Q: A lone loop serine, flanked by helical residues, marks the site on this target, a bacterial Rap1a immunity protein domain-containing protein.

The target sequence: MQRLPISLAAVLFSLPASAFDTSTQMTGAGFSSACTRANESWIGFCNGYIQAAVDSVQKSDGICIPSGTTRTELVTLVEKAITGSDQLKALNANEAVHLVMRQSYPCP

The starting nanobody: EVQLLESGGGLVQPGGSLRLSCAASGFDGVILSMSWVRQAPGKGPEWVSGIAIAGGRTYYADSVKGRFTISRDNSKNTLYLQMNSLRAEDTAVYYCAKTLFLDSGVTIDYRGQGTLVTVSS

How do they meet?

A: Every structure and effect here is computed, with no experimental confirmation. Numbering runs sequentially along each chain, not by an antibody scheme, and residues are the binder's unless marked as the target's.

In CDR1, V30 lies against target K80 and A81, and L32 against target V100 and Q103. In CDR2, A54 meets target S104. CDR3 hydrogen bonds to target G84, Q87, Q103 and that serine, S85.

Q: L100 in CDR3 rests against target Q87 and L88. Does L100M make the binder less sticky?

A: Yes, it is predicted to be less sticky, so the start remains the running best. No reliable binding pose emerges. Flexible methionine may fit this spot less well than branched leucine.

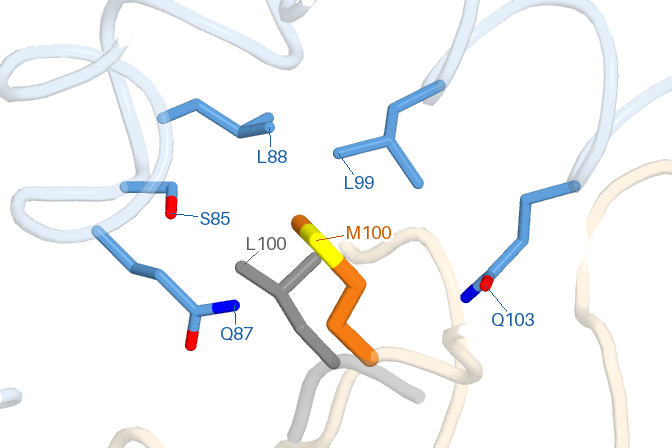
L100M near target Q87 and L88, with the old side chain gray, the new one orange and target residues blue. Here and below, any dashes link polar atoms that lie close in one sampled model; the text counts only contacts that most of the models share.

Q: R57 in CDR2 grazes target C107 and P108. In CDR3, F101's backbone bonds to target Q103, and T107 brushes target Q87. Does the R57Q, F101I, T107L variant lose or gain affinity?

A: It gains predicted affinity and becomes the running best. Q57 has no stable partner, I101 keeps the backbone bond, and L107 settles against target Q87. That fuller packing may help, but no substitution is isolated.

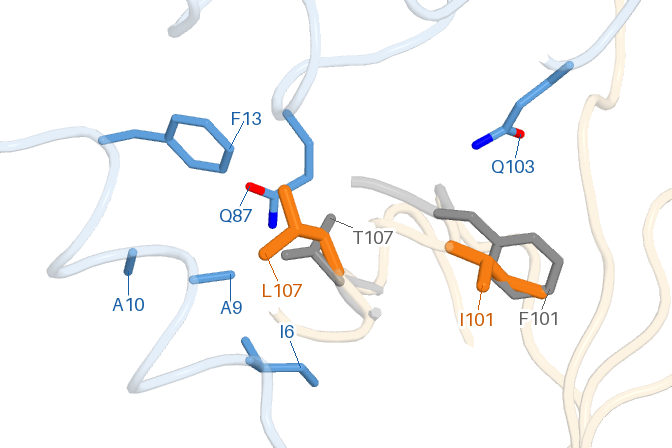
T107L and F101I near target Q87 and Q103, with the old binder laid onto the new pose.

Q: D109 in CDR3 sits against target S85 and Q87, hydrogen bonding to the serine and the glutamine's backbone. Does D109T render the binder less effective?

A: Yes, far less effective in the prediction, with no dependable pose. D109 stays. Threonine probably lacks the reach and charge to maintain those bonds.

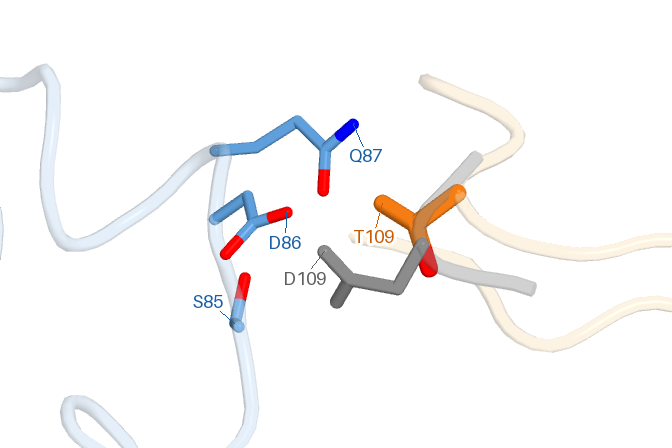
D109T beside target S85, D86 and Q87.

Q: G105 and V106 in CDR3 make no lasting target contact. How does G105L with V106T rank against the running best?

A: The running best is predicted to bind far more strongly, and the variant has no clear placement. Contacts do not explain this; the loop may need glycine's flexibility or valine's nonpolar surface.

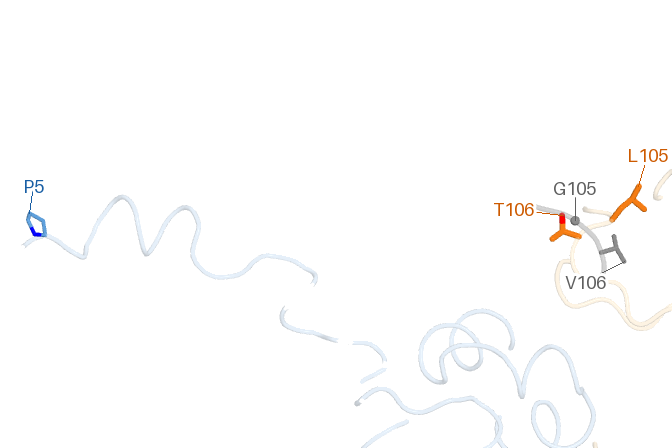
G105L and V106T with target P5.

Q: If D109S were the only difference, replacing the aspartate bonded to target S85 and Q87, would binding remain the same?

A: No, predicted binding falls sharply and the pose becomes uncertain, so D109 remains. As with threonine, a short, neutral hydroxyl side chain seems a poor replacement for a carboxylate.

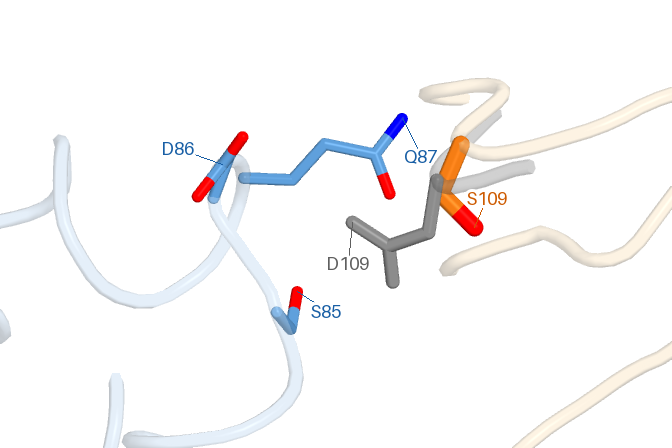
D109S beside target S85, D86 and Q87.

Q: A52 in CDR2 has no steady partner on the target. What is the verdict on A52L?

A: Favourable: predicted binding goes up, and L52 is carried forward. The pose shifts, and leucine just reaches target Q103. With so light a touch, the gain may come from reseating the binder.

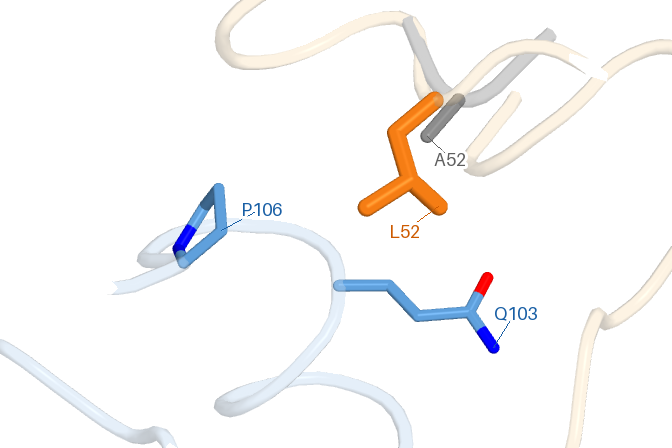
A52L near target Q103 and P106.

Q: L32 contacts target V100 and Q103, L100 meets target Q87 and L88, and D109 bonds to target S85 and Q87. Do L32V, L100I and D109N together make the binder less sticky?

A: Yes, it is predicted to be much less sticky, and none is kept. No trustworthy pose forms. Altered packing, the lost charge or both could be responsible.

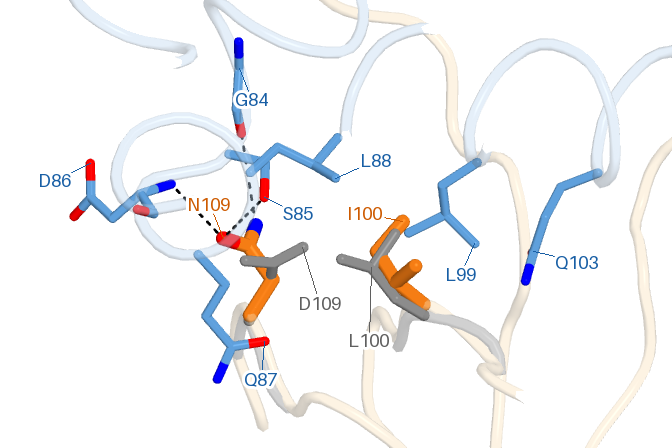
D109N and L100I near target S85, Q87 and L88.

Q: Neither G55 nor Q57 in CDR2 touches the target consistently. Does G55A with Q57R lose or gain affinity?

A: It gains computed affinity and becomes the running best. Both new residues lie against target P106, R57 bonds to the backbone of target C107, and L32 adds target A81. The pair plausibly secures the target's tail, where proline offers a nonpolar face.

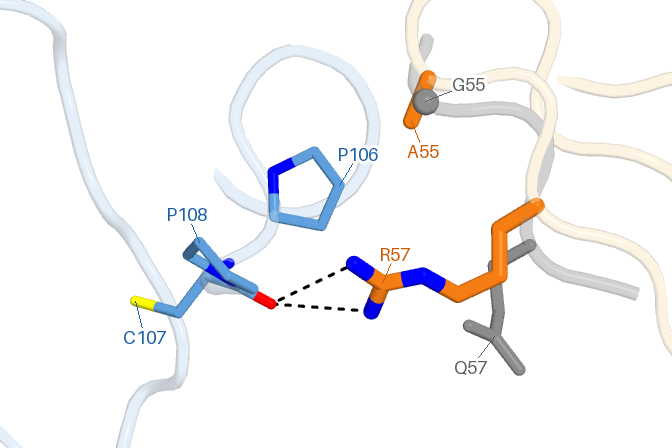
G55A and Q57R beside target P106, C107 and P108.

Q: S33 in CDR1 only skims target Q103. Does S33A render the binder less effective?

A: No, it is modelled as more effective, and A33 is kept. Alanine also only skims that glutamine, but the pose shifts and V30 gains packing against target K80. Removing the hydroxyl may let CDR1 settle better.

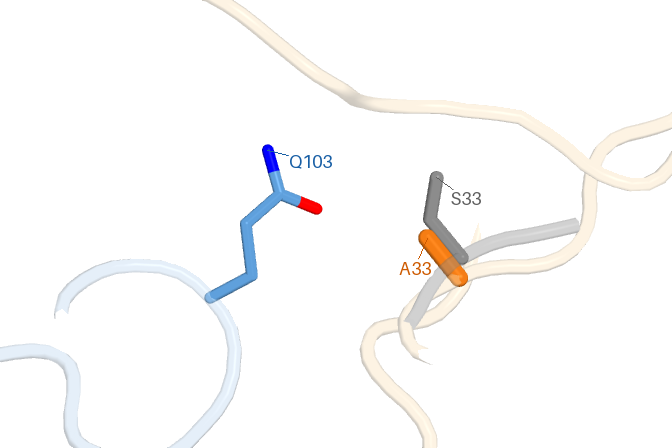
S33A near target Q103.

Q: A54 rests on target S104. Which binds more strongly, A54I or the running best?

A: The variant is predicted to be stronger and takes over as the running best. I54 has the same partner, so its larger nonpolar side chain presumably covers that surface more fully.

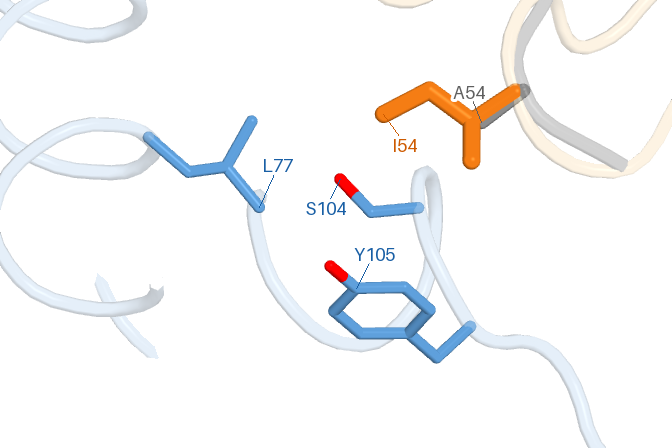
A54I near target L77, S104 and Y105.

Q: A33 brushes target Q103, while D109 bonds to target S85 and the backbone of target D86 and Q87. With A33Y and D109E, would binding remain the same?

A: Yes, predicted binding is about the same, and the running best stands. Y33 still only brushes its partner, and E109 keeps just the bond to target S85. L100 and I101 gain packing on target Q87 and Q103 respectively, while L102 loses target L99 and I108 its backbone bond to target Q87. Retaining the acid may be what makes this tolerable.

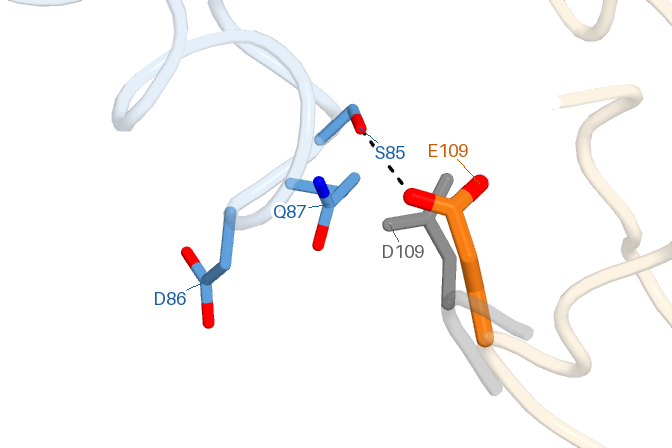
D109E beside target S85, D86 and Q87.

Q: G29 in CDR1 grazes target K80, L100 meets target L88, and L107 lies on target Q87. What is the verdict on G29K, L100I and L107V together?

A: Unfavourable: predicted binding goes down, so they are dropped. K29 reaches target T83 and G84, I100 adds target Q103, and V107 keeps its partner. However, L52 leaves target P106, and D109 loses its bond to the backbone of target Q87. Those losses may outweigh the additions.

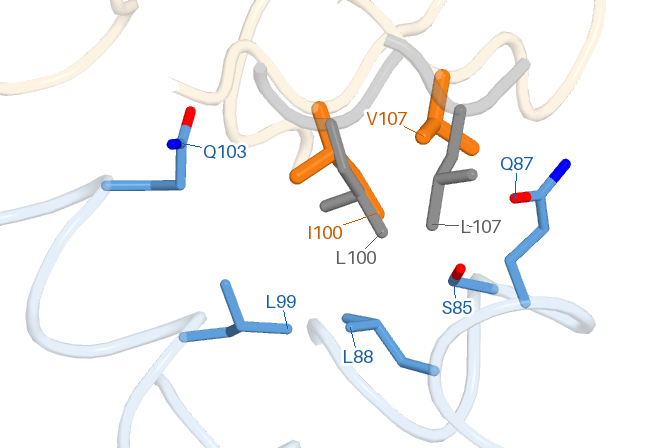
L100I and L107V near target Q87, L88 and Q103.

Q: I54 covers target S104, and I101's backbone bonds to target Q103. Does I54Q with I101L make the binder less sticky?

A: Yes, less sticky by prediction, so both isoleucines stay. Both contacts persist, but L32 comes away from target Q103. Polar glutamine may suit position 54 less well, though I101L could also contribute.

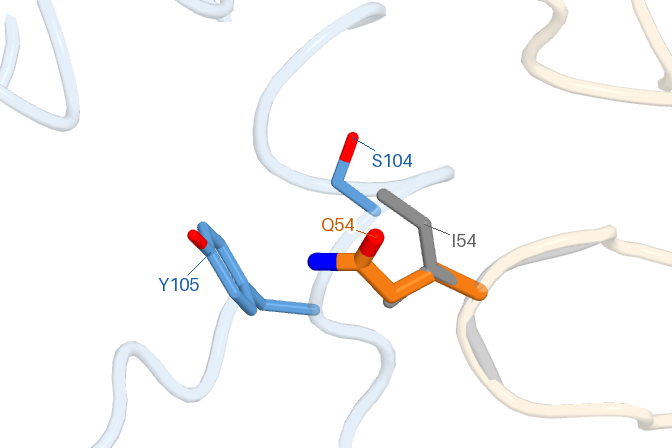
I54Q near target S104 and Y105, with the old binder laid onto the new pose.

Q: G29 lightly touches target K80, and L32 nestles among target A81, V100 and Q103. Does G29D with L32F lose or gain affinity?

A: It loses a great deal of predicted affinity and is set aside. No convincing pose emerges. Phenylalanine may crowd the space leucine fills, or aspartate may disturb CDR1.

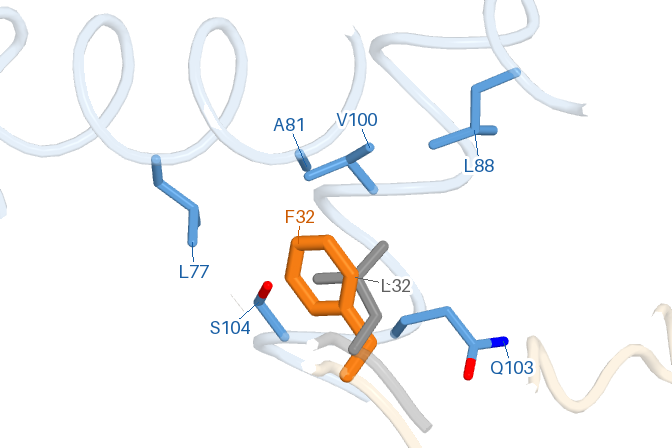
L32F among target A81, V100 and Q103.

Q: V30 lies against target L77, K80 and A81. Does V30I render the binder less effective?

A: No, it is predicted to be about equally effective, and V30 stays. Isoleucine keeps target L77 and K80 but loses target A81, so the extra carbon apparently adds nothing overall.

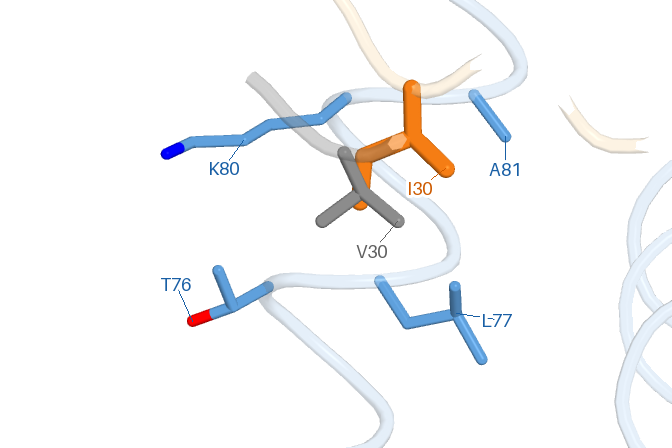
V30I near target L77, K80 and A81.

Q: G29 skims target K80, I54 covers target S104, and R57 holds target P106 and C107. How does the G29N, I54T, R57K variant rank?

A: The running best is predicted to bind more strongly and is retained. N29 meets target G84, but T54 only grazes target S104, and K57 has no lasting contact. A looser CDR2 grip is the likely cause, since threonine is smaller than isoleucine and lysine lacks arginine's broad hydrogen-bonding head.

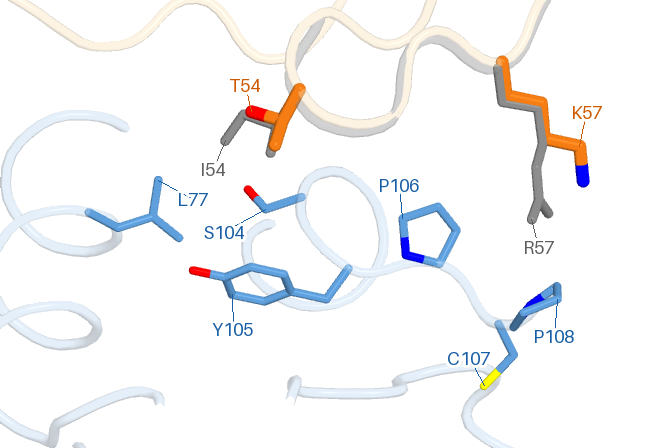
I54T and R57K near target S104, P106 and C107.

Q: R57 holds target P106 and C107, L102 in CDR3 meets target L99, and D109 bonds to target S85, D86 and Q87. With R57K, L102N and D109Y, would binding remain the same?

A: No, computed binding drops steeply, and none is adopted. The pose is unreliable. Each substitution alters a contacting side chain, and losing the acid fits the earlier results at 109, but their shares cannot be separated.

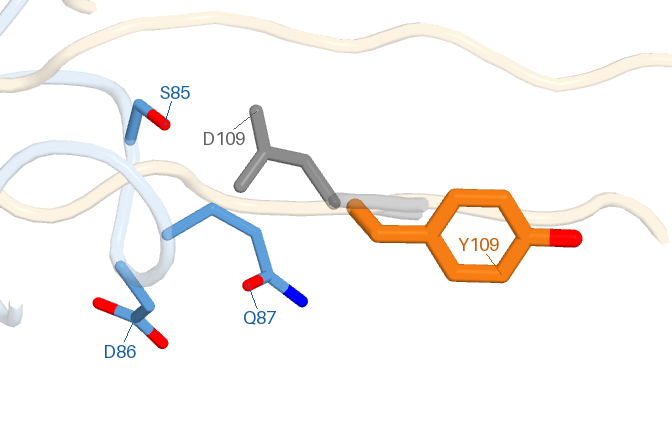
D109Y near target S85, D86 and Q87, with the variant laid onto the earlier design's pose.

Q: Which design is best overall?

A: The one carrying S33A, A52L, A54I, G55A, F101I and T107L, with R57 as at the start. It is predicted to bind far better than the starting nanobody, with a confidently modelled interface.

Its sequence: EVQLLESGGGLVQPGGSLRLSCAASGFDGVILAMSWVRQAPGKGPEWVSGILIIAGRTYYADSVKGRFTISRDNSKNTLYLQMNSLRAEDTAVYYCAKTLILDSGVLIDYRGQGTLVTVSS

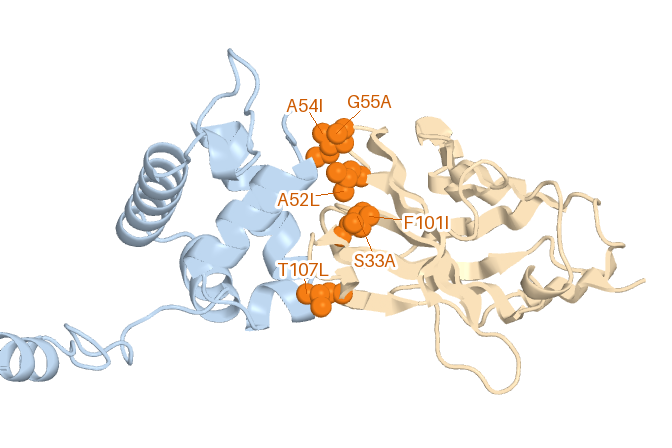
The final complex, with the target pale blue, the binder pale orange and side chains that differ from the start as orange spheres.

Q: What does this target want from a binder?

A: The predictions favor an acid at 109, where aspartate bonds to target S85, D86 and Q87. Further hydrogen bonds run from K98 to target G84, and from the backbones of I101 and I108 to target Q103 and Q87.

Around these, they favor aliphatic packing: valine or isoleucine at 30, and leucines at 32, 100, 102 and 107, against the target's helices. In CDR2, they favor nonpolar L52, I54 and A55 along target Q103 to P106, with R57 reaching the backbone of target C107. Alanine is preferred to serine at 33.

They argue against serine or threonine at 109 and methionine at 100. From combined substitutions only, they also suggest avoiding other neutral residues at 109, resizing L32, polar residues at 54, and changing G105 and V106 together.